# Swapping side chains on an antibody Fv against a helix-turn-helix domain protein

The starting design is an antibody Fv that sits against a largely helical surface of its target, a helix-turn-helix domain protein.

Target sequence: MGGNAYTDGLNYDLIKKAVHGEKDALEEILRVYEPFHNALVTREVIGPDGKIHKEIDEDKKIQVQMHLLEVIQTKWRELI

Starting Fv: VH: EVQLLESGGDLIQPGGSLRLSCAASGVTLSNYPMSWVRQAPGKGLEWVSIIYFRGRTRYADSVKGRFTISRDNSKNTLYLQMHSLRAEDTAVYYCARLTNLFTFDVWGKGTTVTVSS VL: DIVMTQSPSFLSASVGDRVTITCRASQGIGYDLAWYQQKPGKAPKLLIQAIKVLHSGVPSRFSGSGSGTEFTLTISSLQPEDFATYYCQQGEGLPYTFGQGTKVEIK

Predicted complex (target, then binder):
């Protein structure tokens, strides 16, 4: 089944609350987006064992999360 | 399982009218923005129209004033009412669900509209 | 309107080849870049969203990269089922626009 978990977790009521700045709604959207943000900010690094490892760039993760919060208050207003 | 099934495509003369339908199962259409996207023979994809959660609509410039997107929540069905059809409206018409990443993650099979004199 | 330009328009390759398709936007589109696969007579199928995030069920041989105005789709080892036309799409703003497509054929 090829469902999109990011879409399935966000309904009109949640989006409306988030656009109006409700804290619980914003936190829920950040939780829903976290796997997506992790995928966006994953990089490959060579570990001490000489092999390629994947790691999350935590500074960039904060940046994309803050960007989402801004987008919710701007671009997402058009959805409601 | 989300499924979208379009119908209503036909062969029609220029200036004619058609209404396309998109029946949905496994999803409540009013919980998602829904779009029509078309593809002319041998050509690429062109976004046509969108209806948002509360029923606000937007249209591509090429169809404004001629096409109307609508939704019947009791039938869980999306519509595209087309008027003043032109040869350049000839295409396969898909209904598609817009995600909150502004991508189309579920598509119907398409219905073919042919406008020919 | 944001114009999306793909290159190449046509590509002939063998099974096992690494295939790269490029998409250029006429202005910055942030993270709002998707890739679709379409086989003859079928609807498009979402492959990648947000530049590089694979849609559910998409094989790991597909990958995306890029930023700003230039983006790539890579198939690391082309399989027989990968013959299709590939489209990029921007979701930054209306009208949502697609590249003109890249047809991948077997050699």
């Amino acid at each position: 089944m090829g469902g999109n978990a990011y879409t399935d977790g966000l309904n009109y009521d949640l989006i409306k609350k988030a656009v109006h700045g409700e804290k619980d709604a914003l936190e829920e959207i950040l939780r829903v987006y976290e796997p997506f943000h992790n995928a966006l900010v994953t990089r490959e690094v060579i570990g001490p064992d000489g092999k390629i490892h994947k790691e999350i760039d935590e500074d960039k993760k904060i940046q994309v999360q803050m960007h989402l919060l801004e987008v919710i208050q701007t671009k997402w207003r058009e959805l409601i | 399982e989300v499924q979208l099934l379009e119908s209503g495509g036909d062969l029609i003369q220029p200036g004619g009218s058609l209404r396309l339908s998109c029946a949905a199962s496994g999803v409540t259409l009013s919980n998602y923005p829904m779009s029509w996207v078309r593809q002319a023979p041998g050509k690429g994809l062109e976004w046509v129209s969108i209806i948002y959660f509360r029923g606000r609509t937007r249209y591509a410039d090429s169809v404004k004033g001629r096409f109307t997107i609508s939704r019947d929540n009791s039938k869980n069905t999306l519509y595209l009412q087309m008027h003043s059809l032109r040869a350049e409206d000839t295409a396969v018409y898909y209904c598609a669900r817009l995600t909150n990443l502004f991508t189309f993650d579920v598509w119907g099979k398409g219905t073919t509209v042919t406008v020919s004199s | 309107d944001i114009v999306m330009t793909q290159s190449p328009s046509f590509l002939s390759a063998s099974v096992g080849d690494r295939v790269t398709i490029t998409c250029r936007a006429s202005q910055g589109i942030g993270y709002d870049l998707a890739w679709y696969q379409q086989k003859p007579g079928k609807a498009p199928k979402l492959l990648i969203q947000a530049i590089k995030v694979l849609h559910s069920g998409v094989p790991s041989r597909f990958s995306g990269s890029g930023s700003g105005t230039e983006f790539t789709l890579t198939i690391s080892s082309l399989q027989p089922e990968d013959f299709a036309t590939y489209y990029c799409q921007q979701g930054e703003g209306l009208p949502y626009t697609f590249g003109q497509g890249t047809k991948v054929e077997i050699k």

All structures and binding effects here are computed, not measured. Numbering runs sequentially along each chain rather than following an antibody scheme. Binder residues are marked VH or VL, and unmarked residues belong to the target.

In CDR-H2, VH Phe53 lies against Tyr12, Ile15 and Leu79, while VH Arg56 reaches Glu78. In CDR-H3, VH Asn100 meets Leu10, Tyr33 and Trp76, VH Leu101 meets Tyr6, Tyr33 and Phe36, and VH Phe102 meets Lys75, Trp76 and Leu79. VL Tyr31 covers Leu40, Val64 and His67, and VL Asp32 forms a salt bridge with Lys75.

Each step is compared with the reference, meaning the best design so far.

## Step 1: VH R54G

With VH R54G, predicted binding stays about where it was. VH Arg54 packs against and hydrogen-bonds to Tyr12, but also sits near the like-charged Lys16. Glycine only grazes the target, and VH Arg56 loses Glu78. Relief from repulsion may offset the lost contacts. The reference is unchanged.

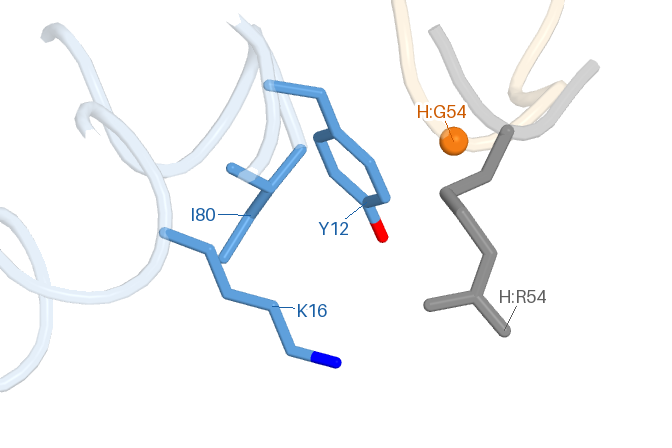
VH R54G near Tyr12, Lys16 and Ile80, with the old side chain gray, the new one orange and target residues blue. Each close-up shows one of several predicted models, with close polar atoms joined by dashes; the description keeps to bonds found in a majority of the models.

## Step 2: VH F53Y

For VH F53Y, the predicted consequence for complex formation is a gain. Tyrosine keeps the ring against Tyr12, Ile15 and Leu79. Elsewhere, VH Arg56 gains a hydrogen bond to the Arg77 backbone and VH Thr99 leaves Thr7. The added hydroxyl has no evident partner, so the cause is unclear. This becomes the reference.

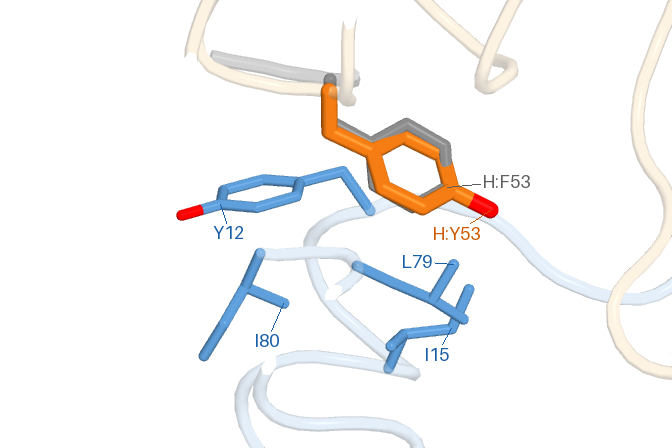
VH F53Y with Tyr12, Ile15, Leu79 and Ile80.

## Step 3: VH R58Y

After VH R58Y, the modelled interface is much less stable. In the reference, VH Arg58 forms a salt bridge with Glu78, whereas uncharged tyrosine finds no steady partner. VH Tyr52 and VH Arg56 also lose contacts with Glu78, suggesting that the arginine supports a whole polar network. The swap is dropped.

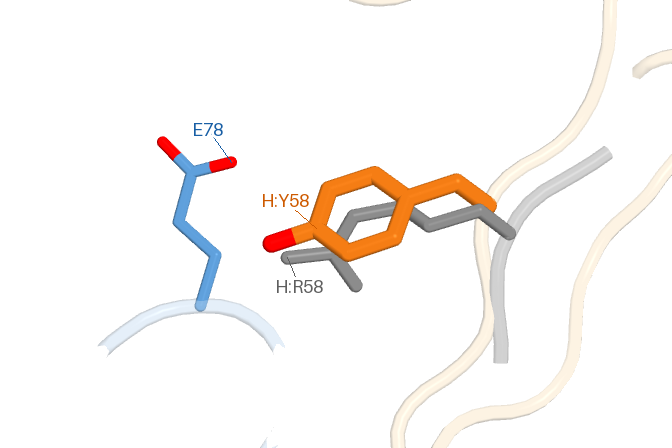
VH R58Y beside Glu78.

## Step 4: VL Y31F

The binder carrying VL Y31F is predicted to underperform the reference. Phenylalanine covers Leu40, Val64 and His67 just as tyrosine does, so local contacts don't explain the loss. Over in CDR-H2, VH Tyr52 and VH Arg56 lose contacts with Glu78, which may reflect a shift of the whole Fv. Tyrosine stays.

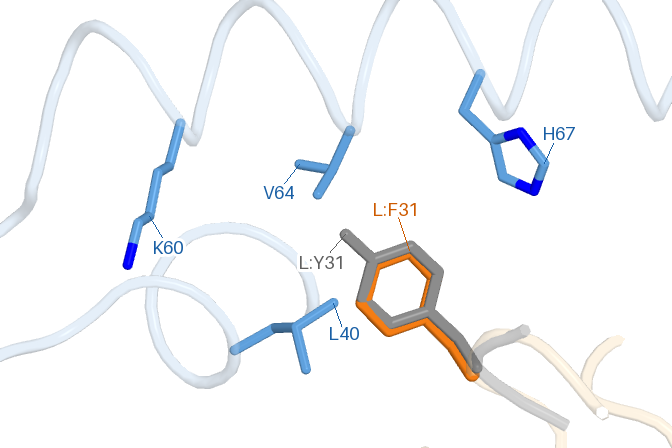
VL Y31F with Leu40, Lys60, Val64 and His67.

## Step 5: VH N100L/T103S and VL G30D

Together, VH N100L/T103S and VL G30D improve predicted binding. In the reference, VH Asn100 rests only on Trp76, while leucine also reaches Leu10 and Ile15, a plausible fit for that hydrophobic patch. VL Asp30 touches His67, which glycine did not, and VH 103 has no steady contact either way. VH Pro33 also picks up Leu79. The credit can't be divided, and all three swaps enter the reference.

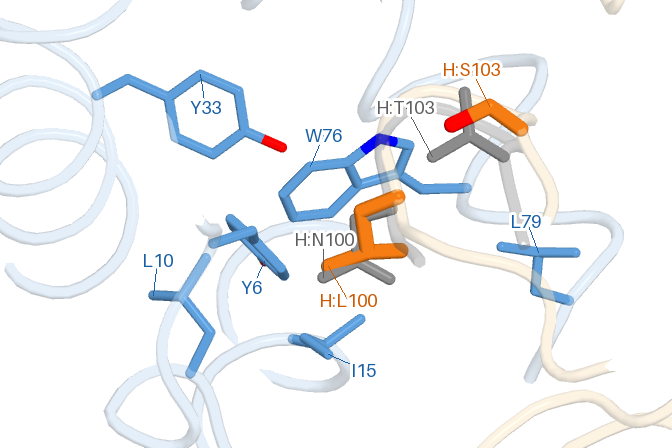
VH N100L/T103S with Leu10, Ile15, Trp76 and nearby target residues.

## Step 6: VH Y53W/F102Q and VL S56H

Combining VH Y53W/F102Q with VL S56H is predicted to weaken binding to the target sharply. VH Trp53 reaches Trp76 and Ile80 but gives up tyrosine's packing and backbone hydrogen bond with Leu79. VH Gln102 hydrogen-bonds to Lys75 but also leaves Leu79, and VL 56 goes from marginal contact to nothing steady. Uncovering Leu79 may be the cost, though no single swap can be blamed. None is kept.

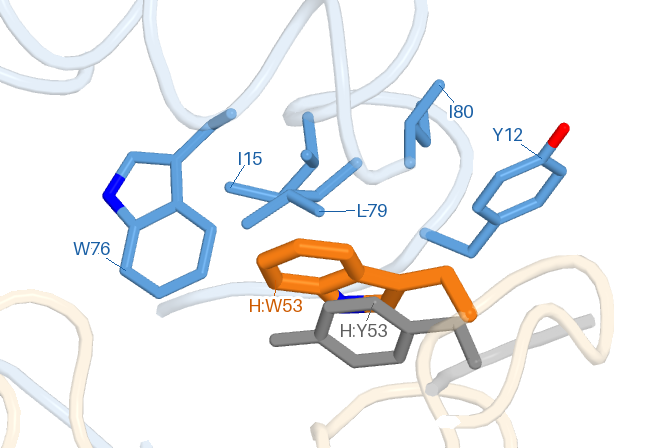
VH Y53W with Tyr12, Ile15, Trp76, Leu79 and Ile80.

## Step 7: VH R54G

When VH R54G is made on the current reference, predicted binding goes down. Arginine's packing on Tyr12 is mostly lost, as are the VH Pro33 contact with Leu79 and the VH Tyr52 hydrogen bond to Glu78. Unlike in step 1, no Lys16 repulsion is evident, so removing the charge may buy nothing. Arginine stays.

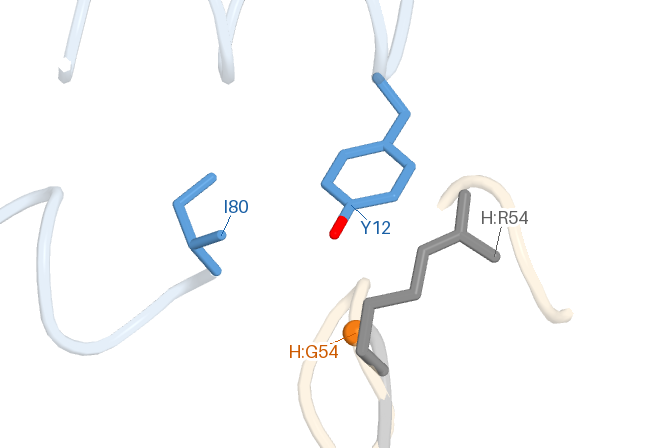
VH R54G beside Tyr12 and Ile80.

## Step 8: VH F102T

VH F102T brings a large predicted loss in complex formation. Phenylalanine lies against Lys75, Trp76 and Leu79, and small, polar threonine probably can't fill that space. The variant has no reliable modelled placement, so its contacts can't be read. It is discarded.

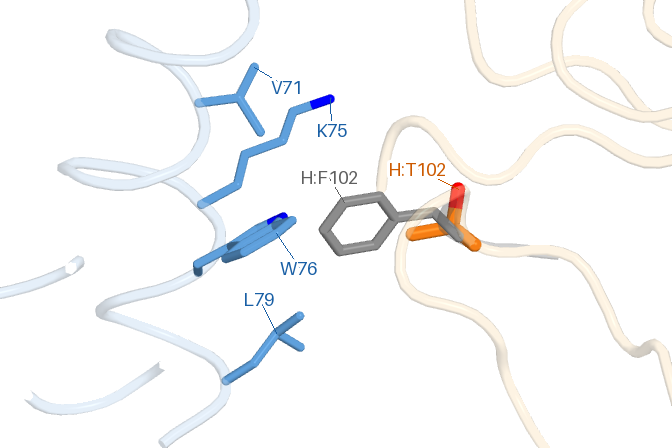
VH F102T with Val71, Lys75, Trp76 and Leu79.

## Step 9: VH Y53G

The interface after VH Y53G is predicted to be far less stable, and how this variant would dock is uncertain. Glycine removes the ring lying on Tyr12, Ile15 and Leu79. Its flexibility may also loosen the backbone that hydrogen-bonds to Leu79. The reference stands.

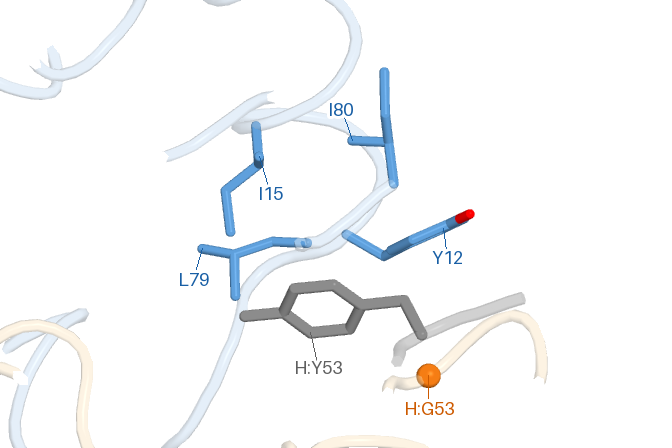
VH Y53G with Tyr12, Ile15, Leu79 and Ile80.

## Step 10: VH Y53F/L100R/L101I

With VH Y53F/L100R/L101I, the binder falls far short of the reference in predicted binding. VH Phe53 keeps tyrosine's contacts, and VH Ile101 adds Tyr33 to Phe36. VH Arg100 keeps leucine's partners, adding Thr7 and a hydrogen bond to the Leu10 backbone, while VH Pro33 loses Leu79. Burying a charge in a hydrophobic patch could outweigh the extra contacts, but that swap isn't isolated. The set is dropped.

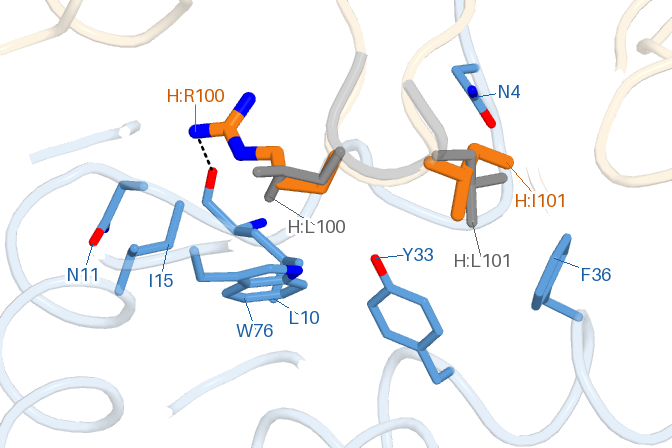
VH L100R/L101I with Leu10, Ile15, Tyr33, Phe36, Trp76 and their neighbours.

## Step 11: VH R58K

VH R58K weakens predicted binding. Lysine keeps the charge but not the salt bridge to Glu78. VH Tyr52 also loses Glu78, and VH Pro33 loses Leu79. Taken with step 3, this suggests the site needs the reach and forked hydrogen bonding of arginine, which stays.

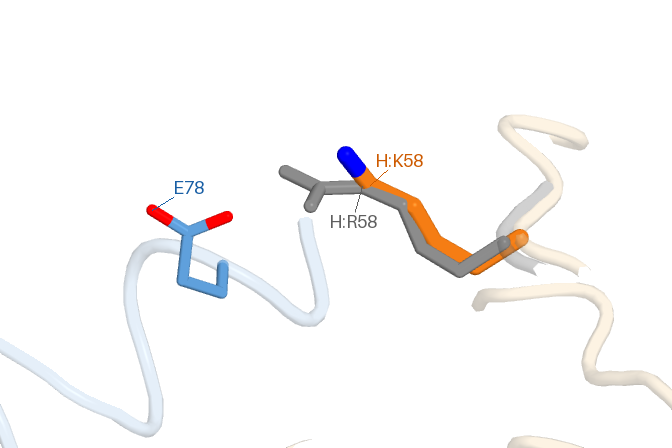
VH R58K beside Glu78.

## Step 12: VH L101N

VH L101N is predicted to strengthen binding to the target. In the reference, leucine touches only Phe36. Asparagine keeps that contact and both packs against and hydrogen-bonds to Tyr33, so a small amide seems to suit this partly polar spot. VH Leu100 gains a backbone hydrogen bond to Trp76, VL Gln49 reaches Phe36 and VL Val53 reaches Tyr6, though VL Lys52 loses its bond to the Leu40 backbone. This is the new reference.

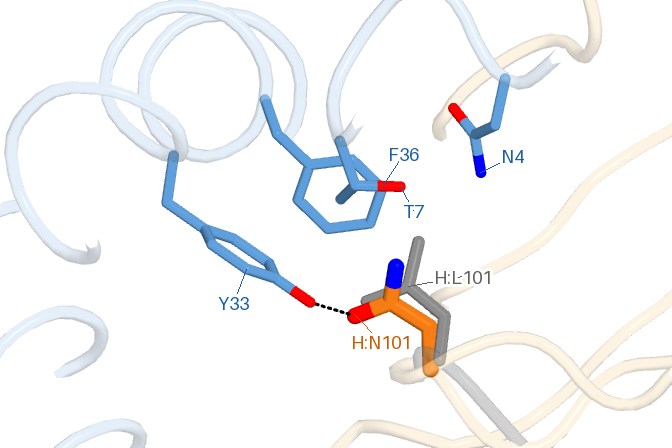
VH L101N with Asn4, Thr7, Tyr33 and Phe36.

## Step 13: VL D30N

Predicted binding holds roughly steady with VL D30N. Asparagine rests on His67 as aspartate does, so the charge seems dispensable there. VL Glu92 gains a salt bridge to Lys75 without a clear net benefit. The reference keeps aspartate.

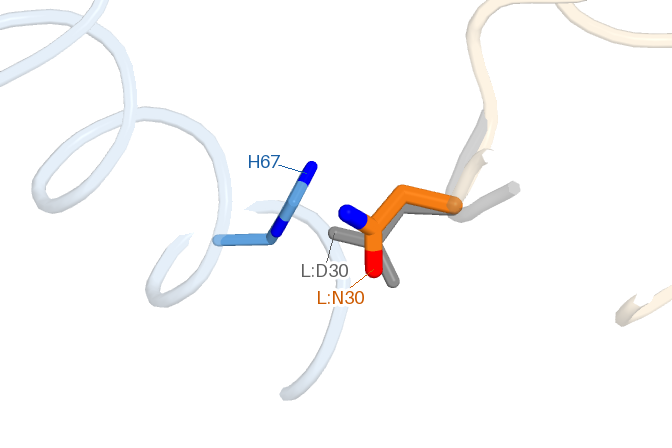
VL D30N beside His67.

## Step 14: VH Y53H

For VH Y53H, the computed result is a large loss in complex formation. Histidine still touches Tyr12 and Leu79 but loses Ile80 and the backbone hydrogen bond with Leu79. VH Leu100 also loses its bond to Trp76. A smaller, more polar ring seems a poor match for this greasy surface, and tyrosine stays.

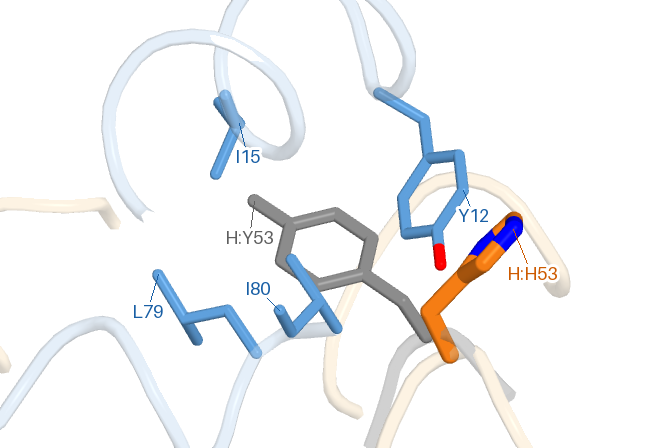
VH Y53H with Tyr12, Ile15, Leu79 and Ile80.

## Step 15: VH Y52W/R54G/L100V

VH Y52W/R54G/L100V leaves the modelled interface much less stable. VH Trp52 trades Glu78 for Ile80 and a hydrogen bond to the Leu79 backbone, while VH Tyr53 loses Leu79. VH Gly54 hardly reaches Tyr12. The shorter VH Val100 keeps Leu10 and finds Tyr33, but gives up Ile15 and Trp76. Any of these could contribute, and none is carried forward.

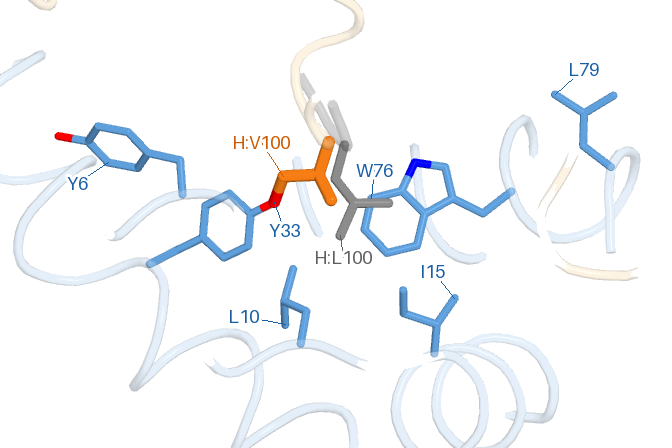
VH L100V with Leu10, Ile15, Tyr33, Trp76 and nearby target residues.

## Step 16: VH Y53F

The binder with VH Y53F roughly matches the reference in predicted binding. Phenylalanine keeps Tyr12, Leu79, Ile80 and the backbone hydrogen bond, and adds Ile15. The ring appears to matter more than the hydroxyl, whose advantage in step 2 may depend on the surrounding sequence. The reference keeps tyrosine.

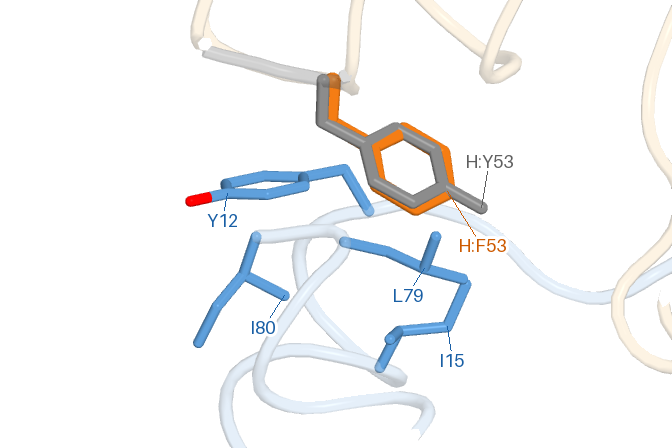
VH Y53F with Tyr12, Ile15, Leu79 and Ile80.

## Step 17: VH F102I

VH F102I lowers predicted binding. Isoleucine holds Leu79 but not Lys75 or Trp76, and VL Glu92 loses its backbone hydrogen bond to Lys75. Hydrophobicity alone seems insufficient without the breadth of a flat ring. Phenylalanine stays.

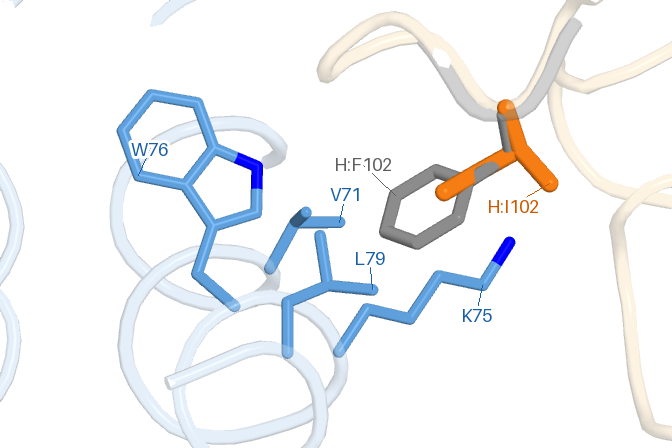
VH F102I with Val71, Lys75, Trp76 and Leu79.

## Step 18: VH Y53V

VH Y53V is predicted to weaken binding to the target greatly. Valine keeps Tyr12, Ile80 and the backbone hydrogen bond but no longer packs on Leu79, probably because it is too short. VH Arg54 leaves Tyr12, and VH Tyr52 and VH Arg56 lose polar contacts with Glu78. New contacts between VL Gln49 and Asn4 don't compensate, and the swap is dropped.

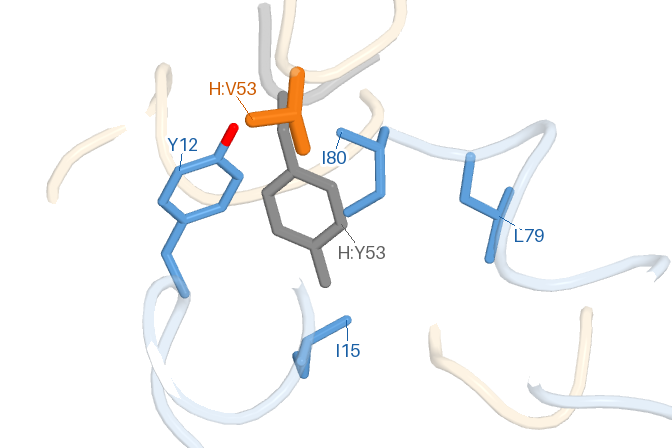
VH Y53V with Tyr12, Ile15, Leu79 and Ile80.

## The final design and what the target wants

The best design is the reference from step 12, carrying VH F53Y/N100L/L101N/T103S and VL G30D. It is predicted to bind far better than the start, and its interface is modelled with confidence.

Final Fv: VH: EVQLLESGGDLIQPGGSLRLSCAASGVTLSNYPMSWVRQAPGKGLEWVSIIYYRGRTRYADSVKGRFTISRDNSKNTLYLQMHSLRAEDTAVYYCARLTLNFSFDVWGKGTTVTVSS VL: DIVMTQSPSFLSASVGDRVTITCRASQGIDYDLAWYQQKPGKAPKLLIQAIKVLHSGVPSRFSGSGSGTEFTLTISSLQPEDFATYYCQQGEGLPYTFGQGTKVEIK

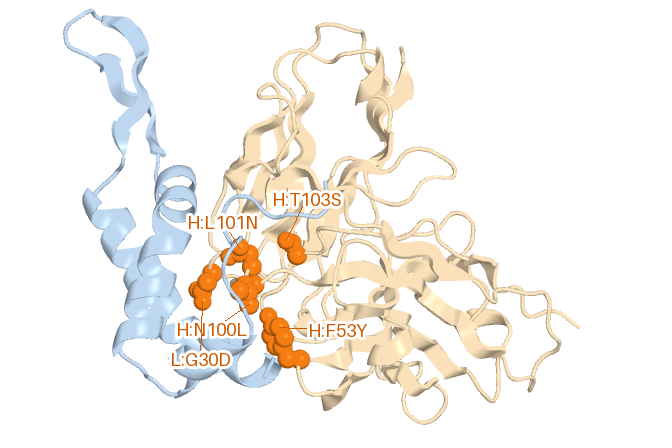
The whole final complex, with the target pale blue, the binder pale orange and side chains that differ from the start as orange spheres.

The predictions favor hydrophobic cover around Trp76 and Leu79. That means tyrosine or phenylalanine at VH 53, spanning Tyr12, Leu79 and Ile80, and phenylalanine at VH 102, against Lys75, Trp76 and Leu79. Leucine at VH 100 appears to suit Leu10, Ile15 and Trp76, though it was never tested alone.

Around that core, they favor specific polar partners: arginine at VH 58 for Glu78, alongside VH Tyr52 and VH Arg56, and asparagine at VH 101 for Tyr33. VH Arg54 and VL Tyr31 are worth keeping, while VL 30 accepts aspartate or asparagine. VL Asp32 still pairs with Lys75 but was never varied.

They disfavor smaller side chains at VH 53 or VH 102, and lysine or tyrosine at VH 58. With less certainty, since these came only in combinations, they also argue against tryptophan at VH 52 or VH 53, glutamine at VH 102, and arginine or valine at VH 100.